Side-chain changes in an antibody Fv directed at glycine cleavage system H protein

The site on this bacterial glycine cleavage system H protein posed a mixed chemical problem. Acidic side chains lay among aromatic and aliphatic groups, exposed backbone and a lysine-bearing loop, so a binder had to cover nonpolar surface while compensating polar groups for the water they lost.

Target sequence: MTDNTLPQDRSYTSEHIWLLEDDDGFIVGISDFAQAQLQEVVYVDMPAVGDMLEAGKEFGSVESMKSVNALFSPVSGKVAATNASLEDQPGLVNSDCYGQGWIVRLRKTDAPQTAPLLSAEEYQKFLGSLA

Starting Fv: VH: EVQLVQSGAEVKKPGSSVKVSCKASGGTFSRGRVSWVRQAPGQGLEWMGGILPKDGATNYAQKFQGRVTITADESTSTAYMELSSLRSEDTAVYYCARRGDRPIRYFIWGQGTLVTVSS VL: NFMLTQPHSVSESPGKTVTISCTRSSGSIFVSVVYWYQQRPGSAPTTVIYRGSSRASGVPDRFSGSIDSSSNSASLTISGLKTEDEADYYCQSYDNSVFEWVFGGGTKLTVL

The predicted pose of the binder on its target:
Amino acid sequence: MTDNTLPQDRSYTSEHIWLLEDDDGFIVGISDFAQAQLQEVVYVDMPAVGDMLEAGKEFGSVESMKSVNALFSPVSGKVAATNASLEDQPGLVNSDCYGQGWIVRLRKTDAPQTAPLLSAEEYQKFLGSLA
Amino acid sequence: EVQLVQSGAEVKKPGSSVKVSCKASGGTFSRGRVSWVRQAPGQGLEWMGGILPKDGATNYAQKFQGRVTITADESTSTAYMELSSLRSEDTAVYYCARRGDRPIRYFIWGQGTLVTVSS
Amino acid sequence: NFMLTQPHSVSESPGKTVTISCTRSSGSIFVSVVYWYQQRPGSAPTTVIYRGSSRASGVPDRFSGSIDSSSNSASLTISGLKTEDEADYYCQSYDNSVFEWVFGGGTKLTVL
Repeated sequence: MTDNTLPQDRSYTSEHIWLLEDDDGFIVGISDFAQAQLQEVVYVDMPAVGDMLEAGKEFGSVESMKSVNALFSPVSGKVAATNASLEDQPGLVNSDCYGQGWIVRLRKTDAPQTAPLLSAEEYQKFLGSLA
Repeated sequence: EVQLVQSGAEVKKPGSSVKVSCKASGGTFSRGRVSWVRQAPGQGLEWMGGILPKDGATNYAQKFQGRVTITADESTSTAYMELSSLRSEDTAVYYCARRGDRPIRYFIWGQGTLVTVSS
Repeated sequence: NFMLTQPHSVSESPGKTVTISCTRSSGSIFVSVVYWYQQRPGSAPTTVIYRGSSRASGVPDRFSGSIDSSSNSASLTISGLKTEDEADYYCQSYDNSVFEWVFGGGTKLTVL
């Protein structure tokens, strides 16, 4: 049973992005389902620190040996940090997608967050519907 | 910072093969996919295929499958494109292109190599 | 497989604004990466726009890229046209179903 690999402490989107809220903002990455579908990631195109991301819009991309996929922001927010380790070790997205494979950290804004987010349970049901 | 320098122009006869080189400098060669794109005189850009030098994985446009071979040599930071069974309609400028390393996160193009196929 | 359709040519006067469309024939352009290239006569292409709307280094802010899901197209908009903008422009995207990069047919921009 592989359902224990889906962390319960964060939210998910139907575009396979996870969002972990902490005291200062959000951490964003891709789910285990997404990294497995991509296979070996060789490049992650990340925004610049200070960029303003808009919920539901492309902020970067992930490239594997055969695939090129856009990354969509789950929330609006200002980029506080990007994961510099992915420049030399993009495979962290495969090996540790919920930890060291994080992509961006966003600072909260005053704007309401209206993007549809899924709990881990809801996301797991969503993945089941793709079979 | 990434620069791509291609081999010089070539004149070939129909039925022969050509091998164009693309030497990369100023970046991490193994991490960047190298693509090959051609442009016939007066025509648009046409993707031919690409390679990831790290593991040699290739993909080719269906149009060129069976005629094109793309290789890479990490020790010289050089990618190669070989096109066989040349015809007059293969007369074109052949480009390599590669995504740059930070801060250049978009494609950088080589200067192009003119290949002329004539009897 | 999909195609990217661009107008063959567009023209406009200096100081004006032009928009070059890039329409995807099947499947959604919204989920695609989209790149734009400028090619001056006799030169290699250079990147103008990547990630749909990000400008490459050195590209003036009068160049902008956008995606329109309702028309399934990307657009390159050039405001404040200058004679130096006269070039061919190509869009590009990736087809994950066949693992191929796809170029649009190209647009010749003439600045009168």

All structures and outcomes were computed rather than measured, with each effect judged from a predicted interface. Binder residues carry the prefix HC (heavy chain) or LC (light chain), and residues without a prefix belong to the target. Numbering is sequential along each chain. Each trial was compared with the parent sequence, meaning the best design at that point.

1. With HC R99->L installed in CDR-H3, the Fv was predicted to be an inferior binder. The arginine had rested against Y43 and formed a salt bridge with E63, whereas the leucine variant could not be placed reliably. Leucine cannot pair with a carboxylate, which probably contributed to the loss.

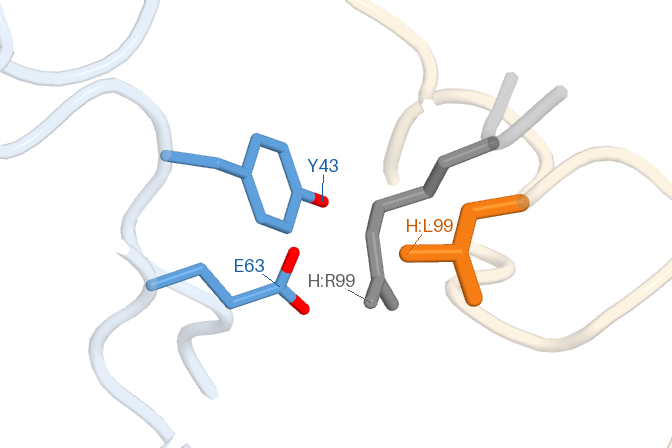
HC R99->L beside Y43 and E63, with the old side chain in gray, the new one in orange and target residues in blue. The close-ups each come from a single predicted structure, whose polar contacts are dashed; only those that persist from model to model count as bonds in the text.

2. The framework change LC Y50->I yielded a binder expected to grip the target about as firmly as the parent sequence. The tyrosine had only grazed D45, and isoleucine made no persistent contact. Next door, LC R51 gained packing against E58 and lost a hydrogen bond to the M46 backbone. The change was not kept.

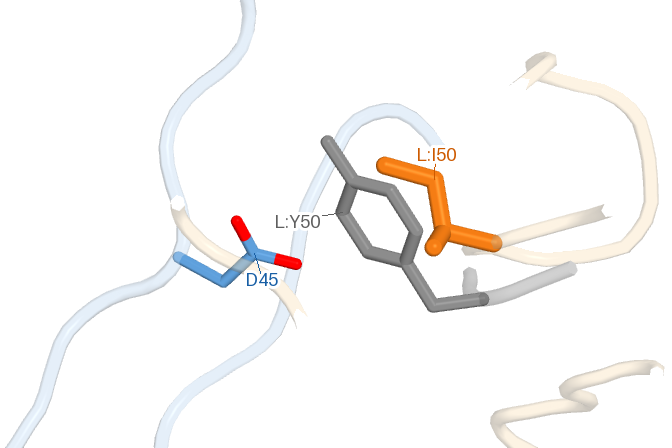
LC Y50->I with target residue D45.

3. The HC T58->D mutant was predicted to bind much as the parent sequence did. Neither residue at this CDR-H2 position engaged the target steadily, so the added charge apparently lay too far away to matter. Threonine stayed.

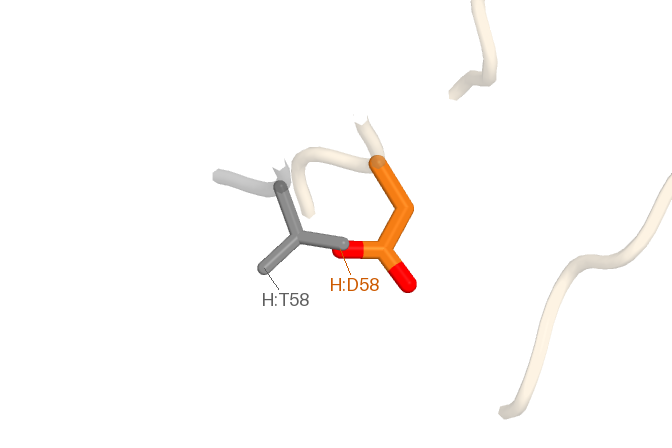
HC T58->D, with no target residue near enough to be drawn.

4. With HC R105->L in CDR-H3, the modelled binder was far inferior. The arginine had paired with D45 and donated a hydrogen bond to the M46 backbone. Leucine can do neither, a likely reason that no dependable binding arrangement emerged.

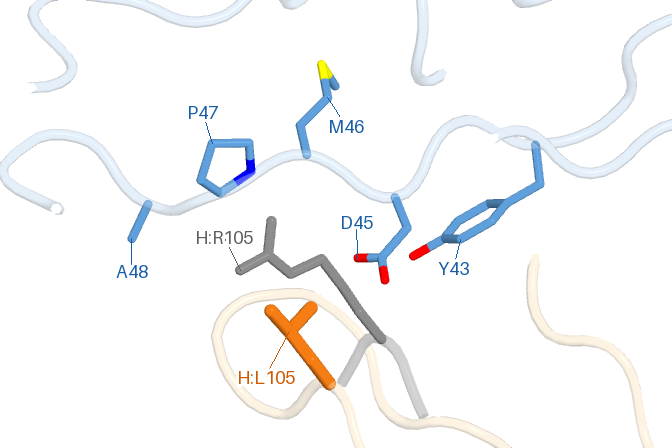
HC R105->L with target residues Y43, D45, M46, P47 and A48.

5. HC R31->M in CDR-H1 left the computed grip about the same. A salt bridge with D88 and a hydrogen bond to the E87 backbone gave way to glancing contact with both residues. Those polar bonds may have been worth little more than the hydration they displaced. The parent sequence was retained.

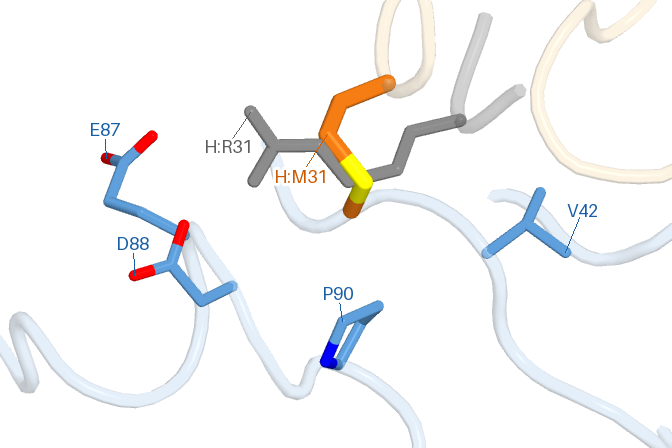
HC R31->M with target residues V42, E87, D88 and P90.

6. The LC F99->K mutant, altered in CDR-L3, was expected to bind far less avidly than the parent sequence. Phenylalanine had lain against K66, and the variant had no trustworthy placement. Repulsion between the new lysine and K66 was a plausible cause.

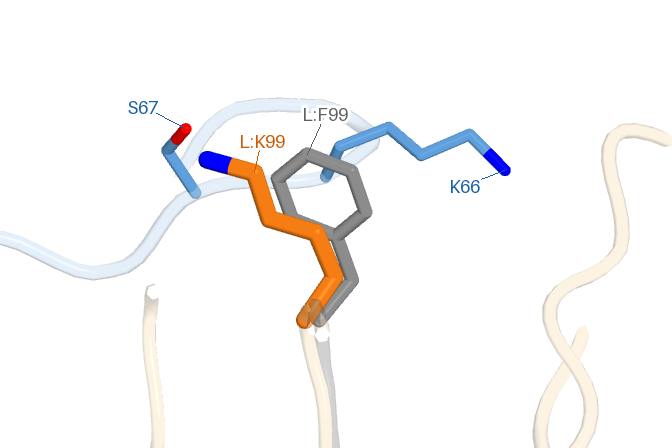
LC F99->K, with the variant laid onto the earlier design's pose, beside K66 and S67.

7. With HC G100->A installed in CDR-H3, the Fv was a poorer binder in the prediction. Glycine had only brushed Y43, and the variant's position on the target was uncertain. The contacts did not explain the loss, although the loop may have needed the small size or backbone freedom of glycine.

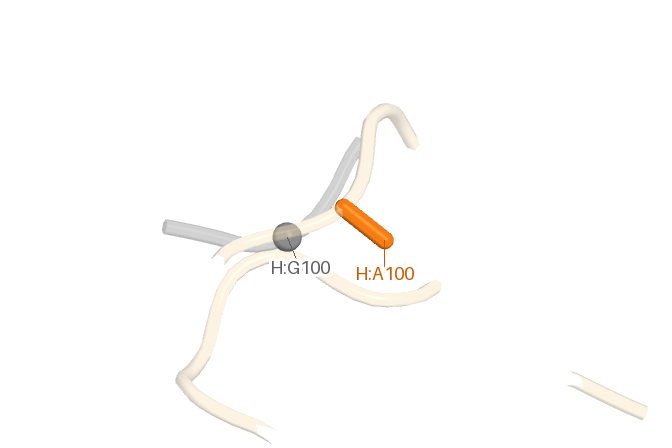
HC G100->A, with no target residue within drawing range.

8. LC F99->S yielded a binder predicted to grip more firmly than the parent sequence. Serine kept contact with K66 and added a hydrogen bond to its backbone. Elsewhere, HC N59 gained a bond to the M65 backbone, while HC R105 lost its salt bridge with D45. A small, neutral donor seemed to suit this target loop better than phenylalanine or lysine, and the change was carried forward.

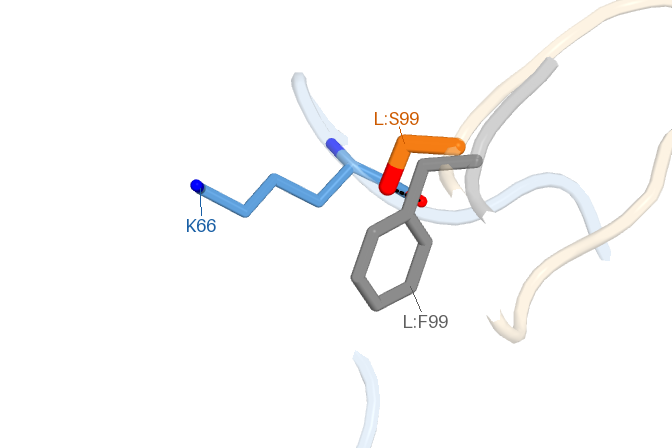
LC F99->S with target residue K66.

9. The HC R99->D mutant was computed to bind far less avidly. Aspartate held no stable contact in place of those with Y43 and E63, and HC R33 lost its hydrogen bond to the S64 backbone. Together with the leucine result, this suggested a need for a long cationic side chain near E63, which an acid would tend to repel.

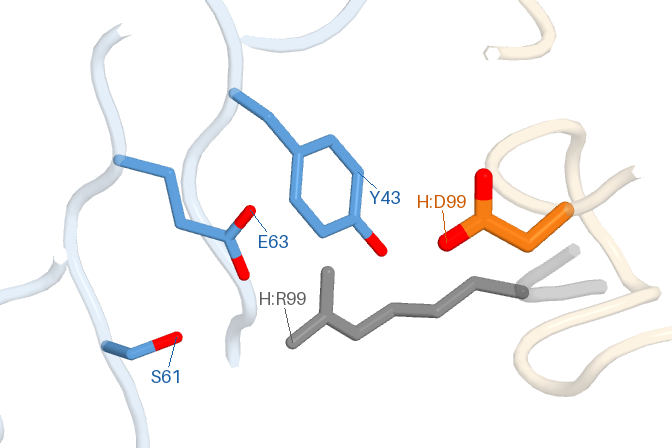
HC R99->D with target residues Y43, S61 and E63.

10. With LC F30->R installed in CDR-L1, the Fv was predicted to be a far superior binder. Phenylalanine had simply packed against F72. Arginine preserved that contact while adding a salt bridge with E15 and a hydrogen bond to the G56 backbone. LC V31 also gained a main-chain hydrogen bond with A70, and LC Y94 bonded to the M65 backbone. Arginine probably suited the position because it could both cover the ring and reach the polar groups around it. This variant became the parent sequence.

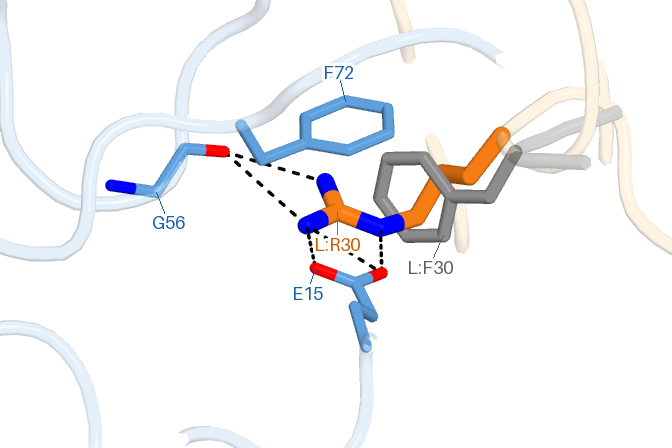
LC F30->R with target residues E15, G56 and F72.

11. LC R30->M gave a binder with a weaker modelled grip. Methionine scarcely reached F72 and lost the bonds to E15 and G56. The hydrogen bonds from LC V31, LC S32 and LC Y94 to target backbone also disappeared, although LC R51 gained a salt bridge with D51 and packing against F59. Length and flexibility alone therefore seemed insufficient, and arginine was kept.

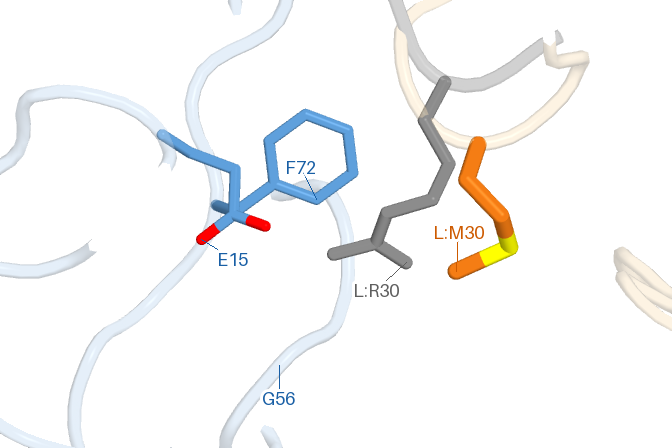
LC R30->M with target residues E15, G56 and F72.

12. The double mutant with HC G32->R in CDR-H1 and LC Y94->F in CDR-L3 was expected to bind more avidly than the parent sequence. The new arginine lay against Y43, where glycine had made no lasting contact. Phenylalanine gave up the tyrosine's bond to the M65 backbone but still covered K66, S67 and V68. HC R105 gained a bond to the V44 backbone and packing against D45, while HC R102 lost its salt bridge with E87 and LC V33 its contact with A70. This trial alone could not divide the credit, and both changes were carried forward.

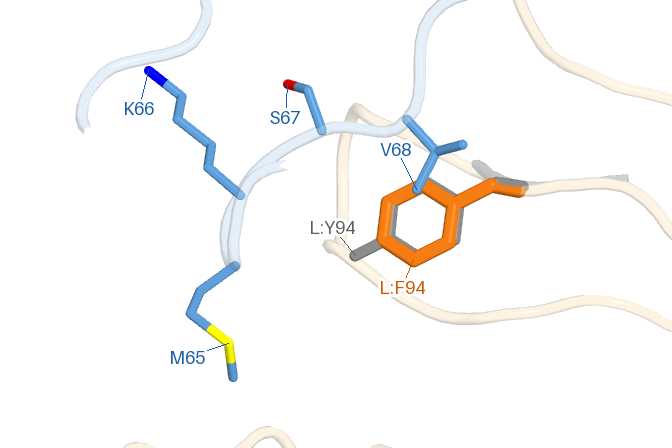
LC Y94->F with target residues M65, K66, S67 and V68.

13. With HC R33->F in CDR-H1, the Fv was predicted to be a roughly equivalent binder. Phenylalanine maintained the packing against M65 but lacked the arginine's hydrogen bond to the S64 backbone, which thus appeared dispensable. The change was not adopted.

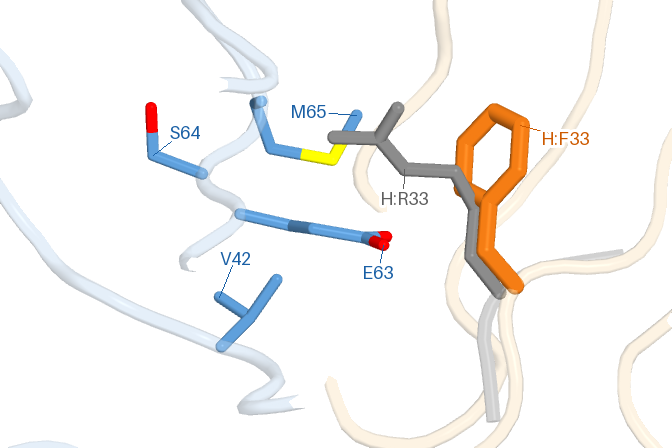
HC R33->F with target residues V42, E63, S64 and M65.

14. LC S32->F in CDR-L1 yielded a binder computed to grip far less firmly. Serine had bonded to the V68 backbone, whereas the ring lay across E58, F59 and G60. HC R105 lost a hydrogen bond to Y43, LC R51 shifted its packing from F59 to D45, and HC R102 came against E87. The added bulk may have unsettled the surrounding interface at a cost that new packing could not repay.

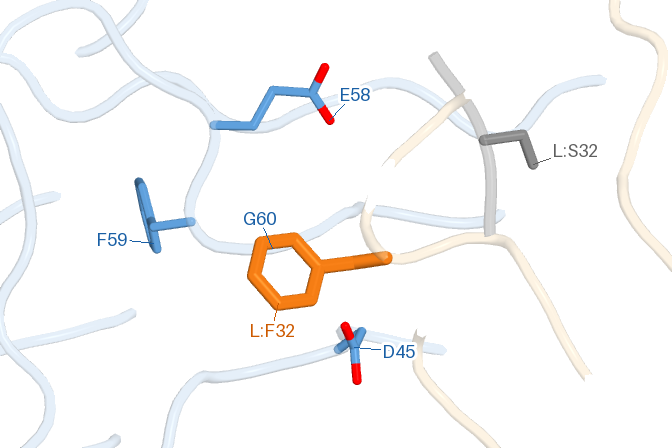
LC S32->F, with the old binder laid onto the new pose, beside D45, E58, F59 and G60.

15. The HC R33->M mutant was expected to bind about as avidly as the parent sequence. Like phenylalanine, methionine stayed against M65 without bonding to S64. Covering M65 seemed to be enough here, with or without a charge. Arginine remained in place.

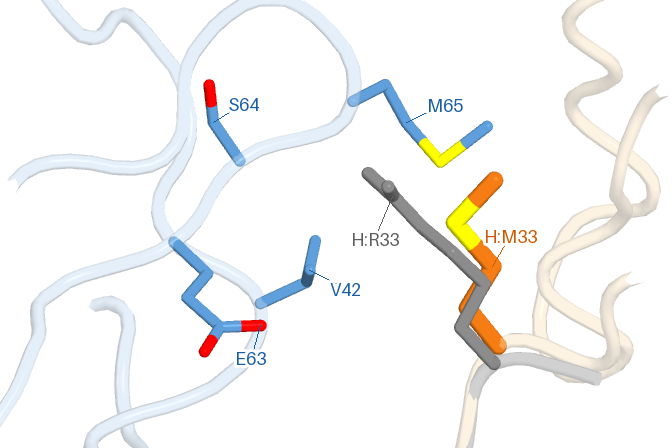
HC R33->M with target residues V42, E63, S64 and M65.

16. With LC F94->Y installed, the predicted binder was far inferior. Tyrosine retained the packing against K66, S67 and V68 and bonded to the K66 backbone. HC K54 gained a salt bridge with E40, and LC V31 and LC S32 gained hydrogen bonds to E58. However, HC R32 left Y43, HC R105 lost its packing against D45, and LC R30 lost its salt bridge with E15. Accommodating the hydroxyl may have shifted the whole Fv. This reversal isolated one change from trial 12 and supported phenylalanine in the presence of HC R32.

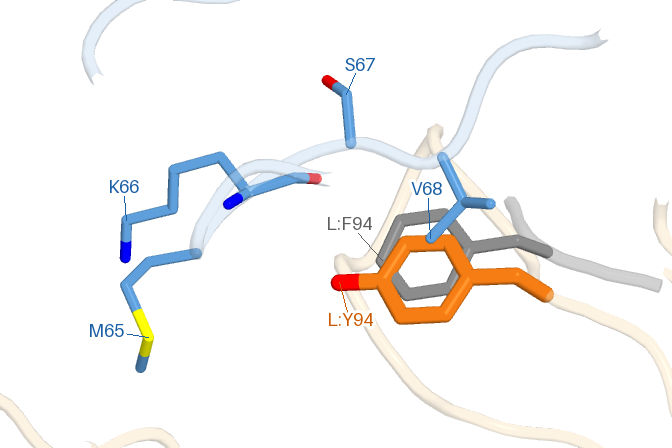
LC F94->Y with target residues M65, K66, S67 and V68.

17. LC F94->I produced a binder with a far weaker expected grip. Phenylalanine had spanned K66, S67 and V68, while the isoleucine variant could not be positioned with confidence. A shorter, branched side chain probably could not replace the flat ring, despite being nonpolar.

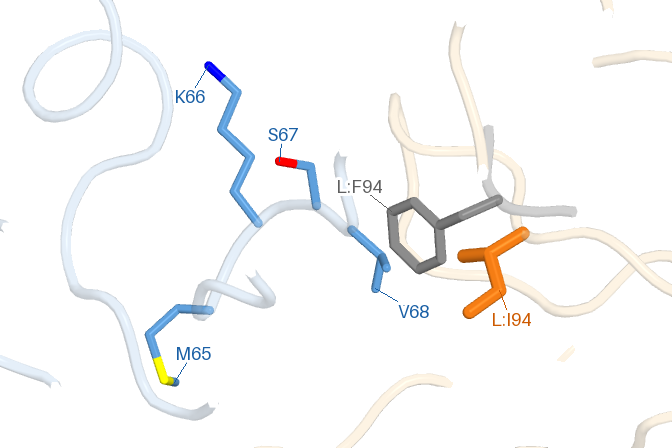
LC F94->I with target residues M65, K66, S67 and V68.

The best design overall came from trial 12 and combined HC G32->R, LC F30->R, LC Y94->F and LC F99->S. It was predicted to bind far better than the starting Fv, and its interface was modelled with confidence.

Final Fv: VH: EVQLVQSGAEVKKPGSSVKVSCKASGGTFSRRRVSWVRQAPGQGLEWMGGILPKDGATNYAQKFQGRVTITADESTSTAYMELSSLRSEDTAVYYCARRGDRPIRYFIWGQGTLVTVSS VL: NFMLTQPHSVSESPGKTVTISCTRSSGSIRVSVVYWYQQRPGSAPTTVIYRGSSRASGVPDRFSGSIDSSSNSASLTISGLKTEDEADYYCQSFDNSVSEWVFGGGTKLTVL

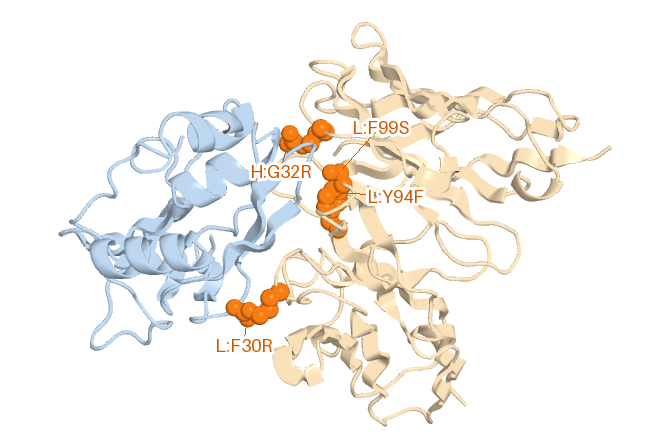
The whole final complex, with the target in pale blue, the binder in pale orange and side chains that differ from the start as orange spheres.

Overall, the predictions favored arginine where it combined a salt bridge with packing or backbone bonds at three positions. LC R30 joined E15, G56 and F72, and HC R99 joined Y43 and E63. HC R105 ran along Y43 to M46 and, in the final design, paired with E87. Along K66 to V68, the preference was for an aromatic ring without a hydroxyl at LC 94, at least alongside HC R32, and for small serines bonded to target backbone at LC 32 and LC 99. Glycine was preferred to alanine at HC 100.

Charge mattered little at HC 31 and HC 33, and HC 58 and LC 50 tolerated the changes tried. The predictions argued against nonpolar replacements for the three key arginines, an acid near E63, a lysine facing K66, a bulky ring at LC 32, and tyrosine or isoleucine at LC 94.